# Substitutions in a minibinder against ribonuclease VapC

The binder covered a mostly helical surface of ribonuclease VapC from Alphaproteobacteria, where leucine and valine side chains lay among histidines, small polar residues and an aspartate. The starting design, a 72-residue minibinder, met this surface mainly through its second and third helices.

Target sequence: MTTVVLDASAVLAVLLQEPGAERAHACLSGALCTTVNLAEILAACADKGLSLTVPDALMTGHSVRYVDFDKDLALTAALLRPATRHKGLSLGDRACLALAIREGATAITTDRAWADLDVGCHIEVIR

Starting design: VSEEGRRLLNPEEKVRLMARLAELADALEEKHGYSAEEVATLKAKLQRVVDEASKAEVDLLIRIFEEMVARQ

Modelled complex:
């Protein structure tokens, strides 16, 4: 019974039917997603001319809970810079990790750069 | 994505595909214990999807929810 936090790449894999989509779909039910990662998902959809209603319906249908990016998450995300800078993780990537640390949850990503990070939460790379 | 897959739904398709999505939303209630309020919220969002999204996007959601309903 493991809570998961979704990186934007995991959700986009489902929406775009990219490698990892099947495992990402299996992880959606009851997952957490920060509003920073939601913004990334919606921006990617907008860039591709896709509807912004579809990701929200997908997430709602799986009971994904959105978590606002608050000051405590911002601090944790900033503190993650030294351990993650050499891998090029974005603010959204660190927001996902920060929430996973706070919740004792597993972060779900398609990005293999996360595989060996030692950052205080479990990470599953689904590609 | 083909140009055919980018097109929006015509009125007949909107009625038919929304009916299918509503069936799937009801099945999620039964299978996964969603509350009536959660299902109503989902249906409202699905109506906006049908009104605004391409046929390819609607077909994708149908397939995803069908798989979710079928999952043991």
């Amino acid at each position: 019974m493991t809570t998961v936090v979704l990186d934007a790449s995991a959700v986009l894999a489902v929406l775009l039917q990219e490698p990892g989509a099947e495992r990402a779909h299996a992880c959606l039910s009851g997952a957490l997603c920060t509003t920073v990662n939601l913004a990334e998902i919606l921006a990617a959809c907008a860039d591709k001319g896709l509807s912004l209603t579809v990701p929200d319906a997908l997430m709602t249908g799986h009971s994904v809970r959105y978590v606002d990016f608050d000051k405590d998450l911002a601090l944790t995300a900033a503190l993650l810079r030294p351990a993650t800078r050499h891998k090029g993780l974005s603010l959204g990537d660190r927001a996902c990790l920060a929430l996973a640390i706070r919740e004792g949850a597993t972060a779900i990503t398609t990005d293999r750069a996360w595989a060996d990070l030692d950052v205080g939460c479990h990470i599953e790379v689904i590609r | 994505v083909s140009e055919e897959g980018r097109r929006l739904l015509n009125p007949e398709e909107k009625v038919r595909l929304m009916a299918r999505l509503a069936e799937l939303a009801d099945a999620l209630e039964e299978k996964h214990g969603y509350s009536a309020e959660e299902v109503a919220t989902l249906k409202a969002k699905l109506q906006r999807v049908v009104d605004e999204a391409s046929k390819a996007e609607v077909d994708l959601l149908i397939r995803i929810f069908e798989e979710m309903v079928a999952r043991q």

All structures and changes in binding were computed predictions, and none was measured experimentally. Each variant was built on the best design so far, the incumbent, and compared with it.

## 1. E57M

E57, in binder helix 3, lay against target L50, S51 and V54 and hydrogen-bonded to the S51 backbone. Substituting methionine left the ranking about the same, and the starting design was kept. M57 touched only target V54, so the other contacts seemed dispensable or compensated.

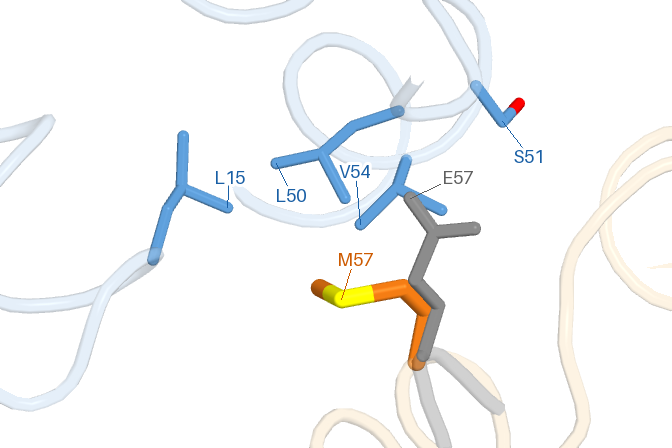
E57M, with the old side chain in gray, the new one in orange and target L15, L50, S51 and V54 in blue. Here and below, any dashes link polar atoms that lie close in one sampled model; the text counts only contacts that most of the models share.

## 2. I64L

I64, also in helix 3, contacted target H25 and L58. The leucine variant ranked higher and became the incumbent. L64 kept both contacts, reached target V14 and formed a backbone hydrogen bond to target H25. Leucine branches farther from the backbone than isoleucine, which probably suited both the helix and this largely nonpolar patch.

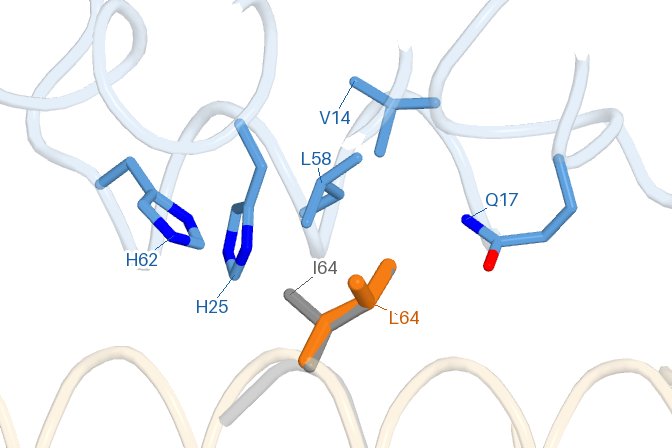
I64L among target V14, Q17, H25, L58 and H62.

## 3. L28I

In helix 1, L28 only grazed target G61. Isoleucine made no appreciable difference to predicted affinity and was not retained. I28 was equally peripheral, while binder F65 gained contact with target L58 and binder E67 stopped resting against target H25.

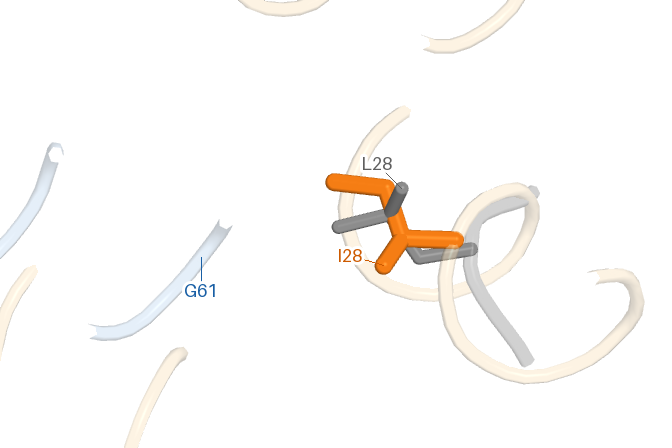
L28I beside target G61.

## 4. K45E

K45, in helix 2, lay against target D56 and T60, forming a salt bridge with the first and a hydrogen bond with the second. Reversing its charge was expected to reduce affinity sharply, and lysine stayed. E45 could not be placed reliably, leaving its contacts unknown. Repulsion from target D56 was a plausible cause.

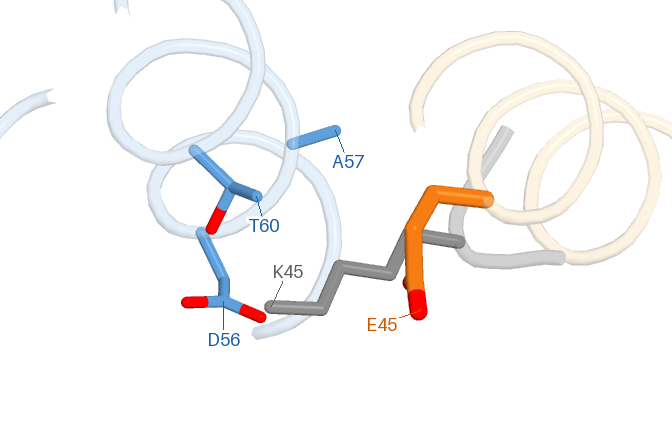
K45E with target D56, A57 and T60.

## 5. A53Y and L64S

Binder loop residue A53 skimmed target S51 and V54, whereas L64 sat against target V14, H25 and L58. The double variant ranked far lower and was discarded. Y53 contacted target S51, and S64 hydrogen-bonded to target H25 and H62 but no longer reached V14 or L58. Binder E57 and L60 also lost contacts. Removing nonpolar bulk at position 64 probably hurt, although neither substitution was tested alone.

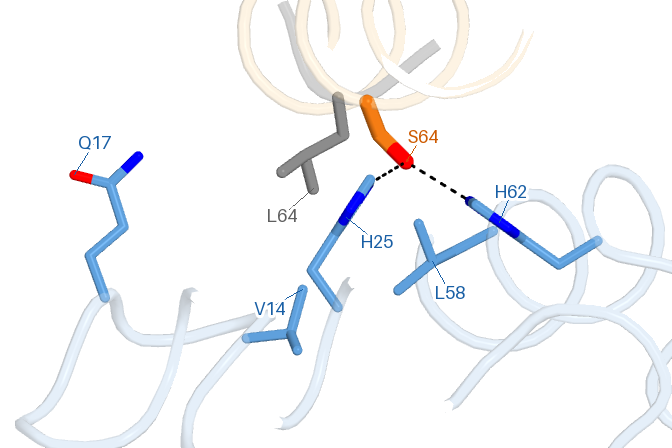
L64S among target V14, Q17, H25, L58 and H62.

## 6. R48N

Helix 2 residue R48 made only glancing contact with target T53. With asparagine, the design ranked about level with the incumbent, which stayed. N48 was just as marginal, suggesting that the interface depended little on this side chain or its charge.

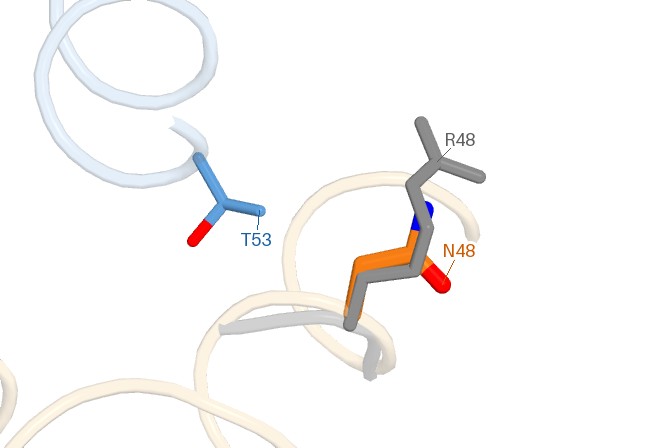
R48N near target T53.

## 7. K45H

Histidine replaced K45, the binder's partner for target D56 and T60. Predicted affinity was essentially unchanged, and the substitution was not adopted. H45 hydrogen-bonded to target D56 and contacted A57 and T60, while a few contacts shifted elsewhere. Together with K45E, this suggested that the salt bridge was optional if the side chain remained compatible with the aspartate.

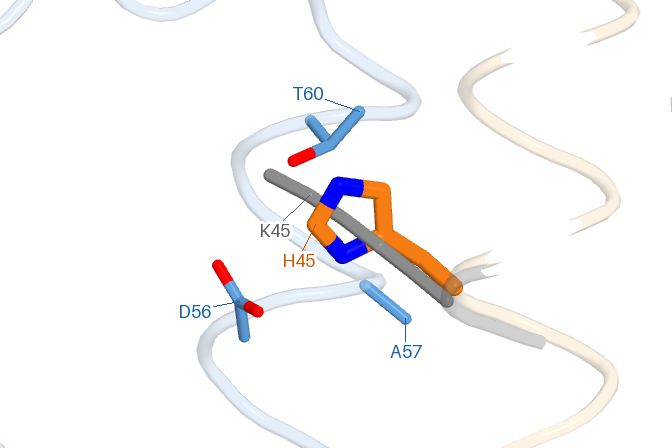
K45H with target D56, A57 and T60.

## 8. Y34M

From a binder loop, Y34 rested on target G61 and hydrogen-bonded to its backbone and to target S63. Methionine had no clear effect on rank, so tyrosine remained. M34 merely brushed target T60, G61 and S63, and binder F65 gained contact with target L58. The contacts did not readily explain why losing the hydrogen bonds cost so little.

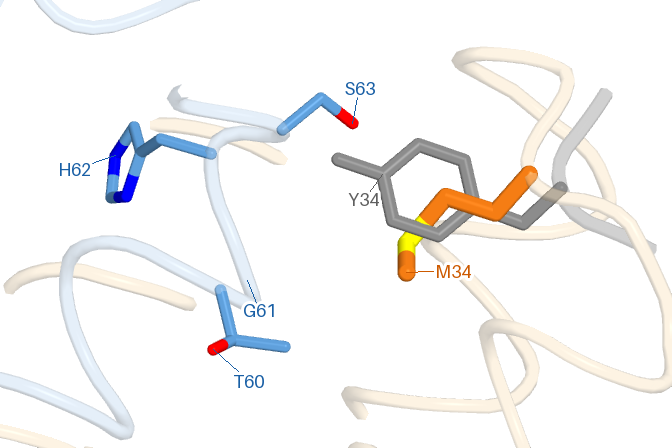
Y34M near target T60, G61, H62 and S63.

## 9. E38H and M68E

E38, in helix 2, had no stable contact with the target, and M68, in helix 3, lay against target G61 and H62. Together the substitutions were expected to enhance affinity, and both joined I64L in the incumbent.

H38 hydrogen-bonded to the backbone of target T60 and contacted T60 and S63, while E68 touched only target H62. Binder F65 reached target L58, and binder Y34 lost its hydrogen bond to target S63. The new foothold at position 38 may have helped, but the two contributions could not be separated.

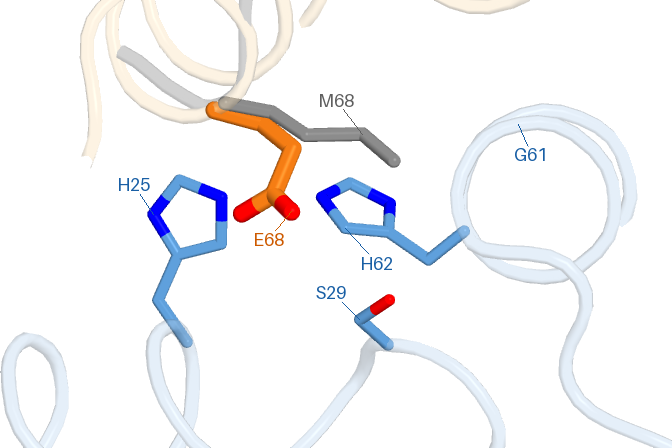
M68E with target H25, S29, G61 and H62.

## 10. R71S

Near the binder's C terminus, R71 hydrogen-bonded to target H25 and touched A26. Shortening it to serine left the rank much as it was, and the incumbent stood. S71 made no persistent target contact, implying that the arginine's interactions at this edge added little.

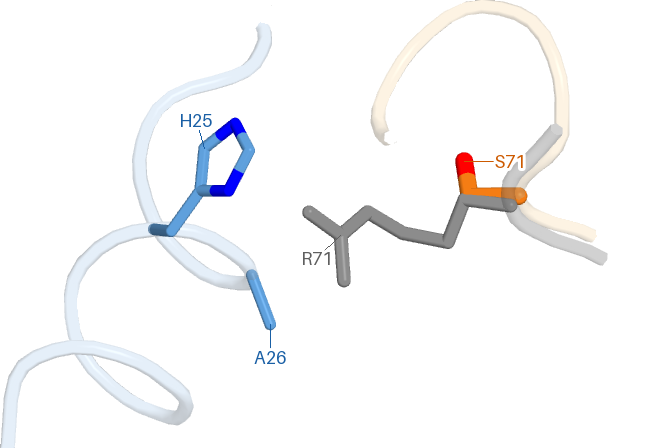
R71S near target H25 and A26.

## 11. E52T

E52, in helix 2, scarcely reached target T53. Threonine was neutral for predicted affinity and was not carried forward. T52 did hydrogen-bond to target T53, but such a bond may only have replaced one to water.

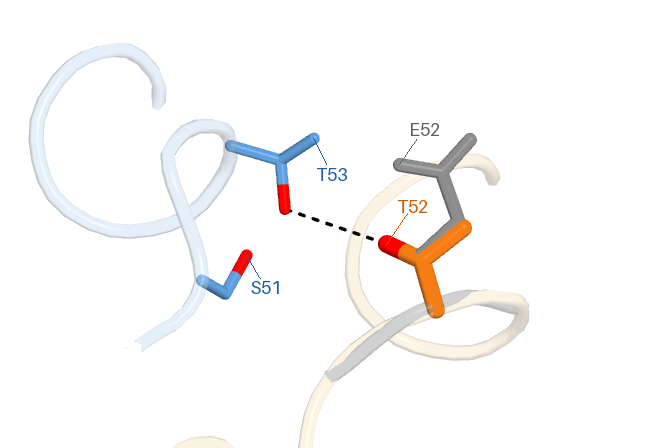
E52T beside target S51 and T53.

## 12. A53H and E67Q

Binder A53 lay at the fringe of target S51 and V54, and E67, in helix 3, touched and hydrogen-bonded to target H25. This pair ranked lower and was dropped. Q67 preserved those interactions, and H53 formed a hydrogen bond to target S51, but binder E57 no longer rested on target L50 and S51. The same loss had accompanied A53Y, hinting that bulk at position 53 crowded E57, though neither variant isolated that effect.

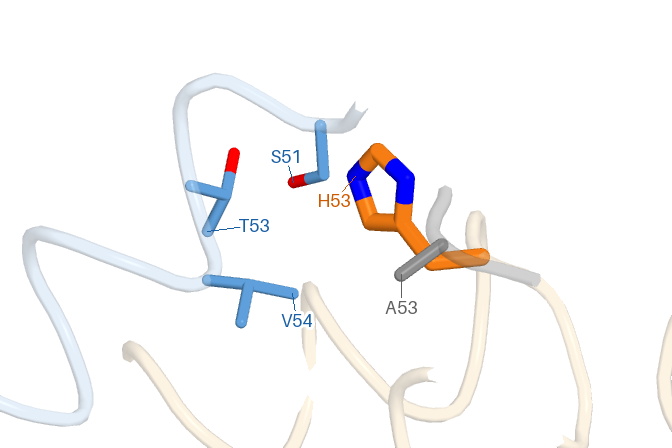
A53H with target S51, T53 and V54.

## 13. L42Y and E68L

L42, in helix 2, covered target T60 and G61, while binder E68 touched target H62. The combination was expected to reduce affinity and was set aside. Y42 added contact with target A57, and L68 still met target H62. However, binder L28 lost its contact with target G61, and binder Y34 and H38 lost theirs with target S63. The larger ring may have displaced its neighbours, although a cost from E68L could not be excluded.

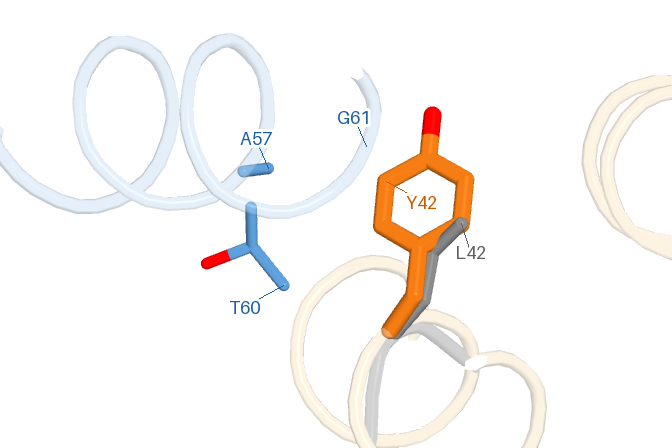
L42Y against target A57, T60 and G61.

## 14. L46I and E52L

Two helix 2 residues were changed: L46, which grazed target A57, and E52, which grazed target T53. No clear shift in rank followed, and neither substitution was kept. I46 had no lasting target contact, L52 settled against target T53, and binder K45 reached target A57. These peripheral changes were probably small or offsetting.

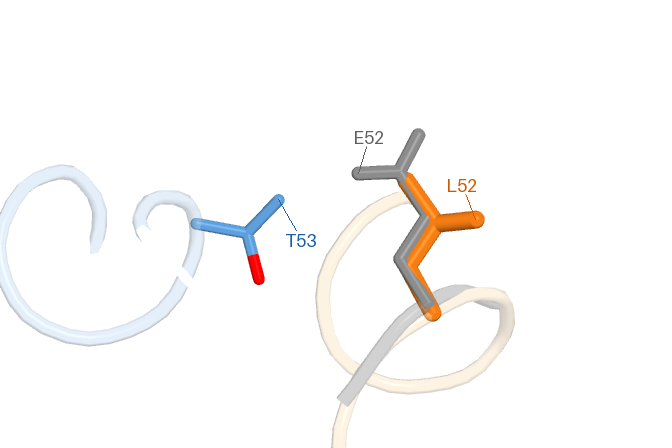
E52L beside target T53.

## 15. R71W

Tryptophan replaced R71, which had contacted target H25 and A26. The variant ranked alongside the incumbent without displacing it. W71 lay against target A26 but lacked the hydrogen bond to H25. As with serine, the result pointed to a tolerant position.

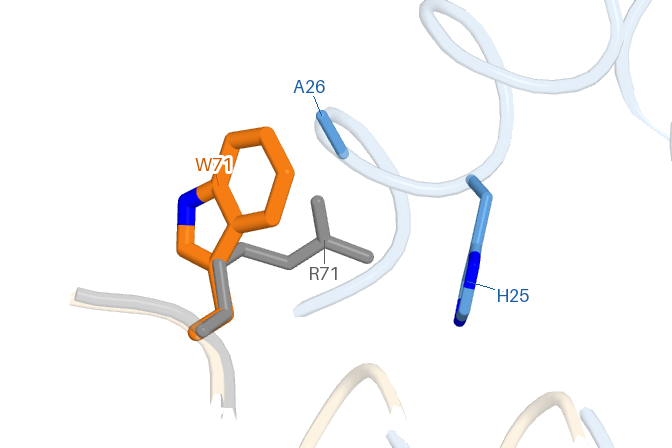
R71W near target H25 and A26.

## 16. L28E and L42H

In the incumbent, binder L28 and L42 both rested on target G61, and L42 also met target T60. Making both polar lowered the rank, so the leucines stayed. H42 kept its predecessor's contacts, but E28 hardly reached target G61. Binder Y34 lost its hold on that glycine, and binder F65 lost target L58. The pair likely disturbed a nonpolar cluster around G61, with each substitution's share unresolved.

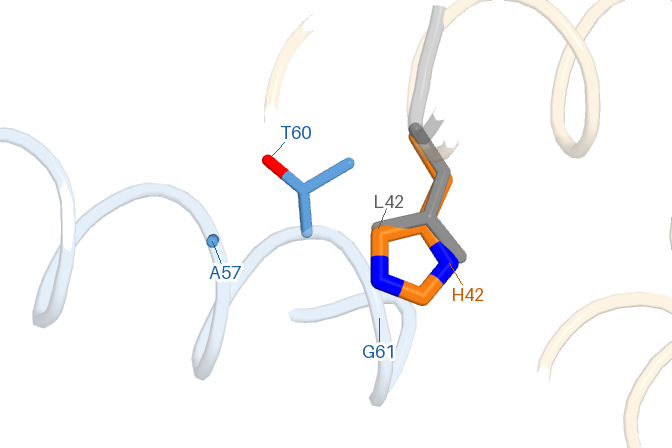
L42H against target A57, T60 and G61.

## 17. E57Q

Binder E57, in contact with target L50, S51 and V54, was changed to its amide counterpart. Expected affinity held roughly steady, and the incumbent was retained. Q57 reproduced every contact, including the hydrogen bond to the target S51 backbone. Like E57M, this suggested that a negative charge was unnecessary here.

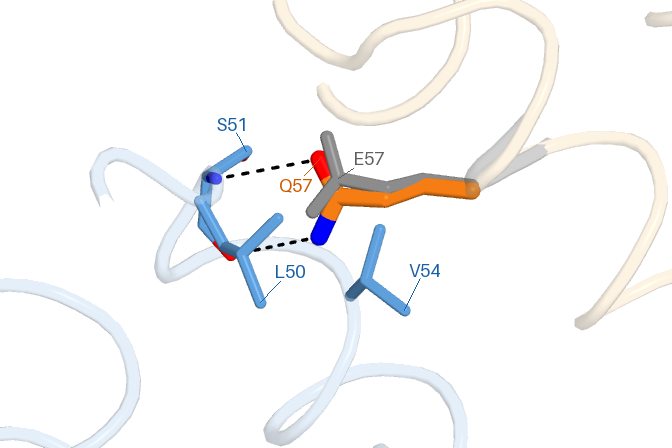
E57Q with target L50, S51 and V54.

## 18. Y34M and E67P

Binder Y34 touched target G61 and S63 and hydrogen-bonded to the G61 backbone, while binder E67 engaged target H25. The variant ranked lower and was rejected. M34 still touched target G61, but P67 nearly lost target H25, and binder R71 lost target H25 and A26. Because Y34M alone had been neutral in an earlier incumbent, proline was the likelier cause, probably by distorting the end of helix 3.

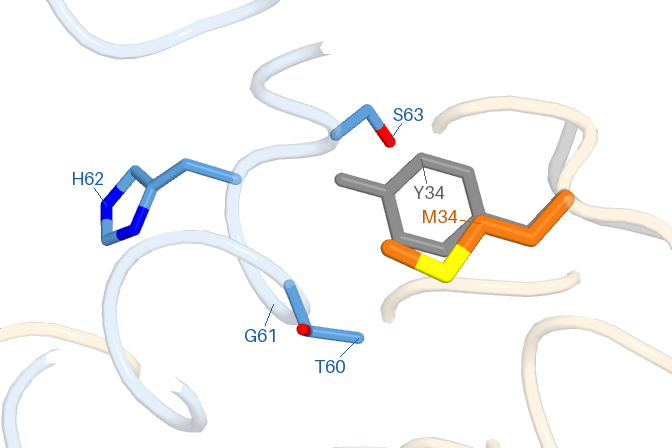
Y34M with target T60, G61, H62 and S63.

## The best design and what the target favored

The best design was variant 9, carrying E38H, I64L and M68E. It ranked far higher than the start, and its interface was predicted with confidence.

Final sequence: VSEEGRRLLNPEEKVRLMARLAELADALEEKHGYSAEHVATLKAKLQRVVDEASKAEVDLLIRLFEEEVARQ

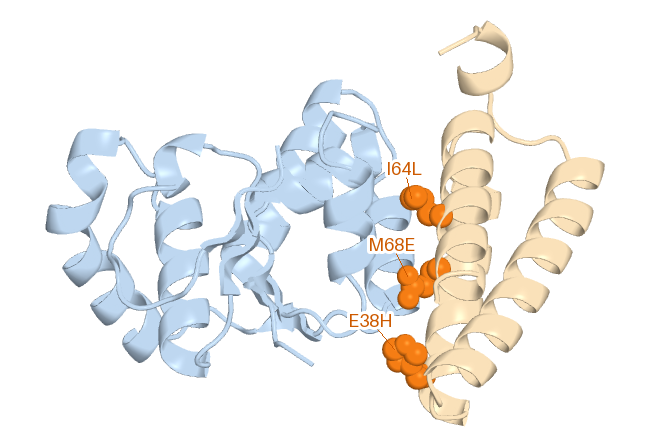
The final complex, with the target in pale blue, the binder in pale orange and side chains that differ from the start as orange spheres.

The predictions favored a nonpolar helix 3 face, with binder L60, L61, L64 and F65 covering the patch around target V14, L15 and L58. Leucine in place of isoleucine at position 64 was the only gain traced to a single substitution. Around target T60, G61 and H62, they favored keeping binder L28 and L42 and pairing H38 with E68. Opposite target D56, binder position 45 accepted a hydrogen-bond donor, lysine or histidine. Binder positions 34, 48, 52, 57 and 71 tolerated the single substitutions tried.

The clearest feature to avoid was a negative charge facing target D56. On the less direct evidence of paired substitutions, the predictions also disfavored a small polar residue at binder position 64, bulky rings at 42 or 53, polar replacements for the leucines over target G61, and proline within helix 3.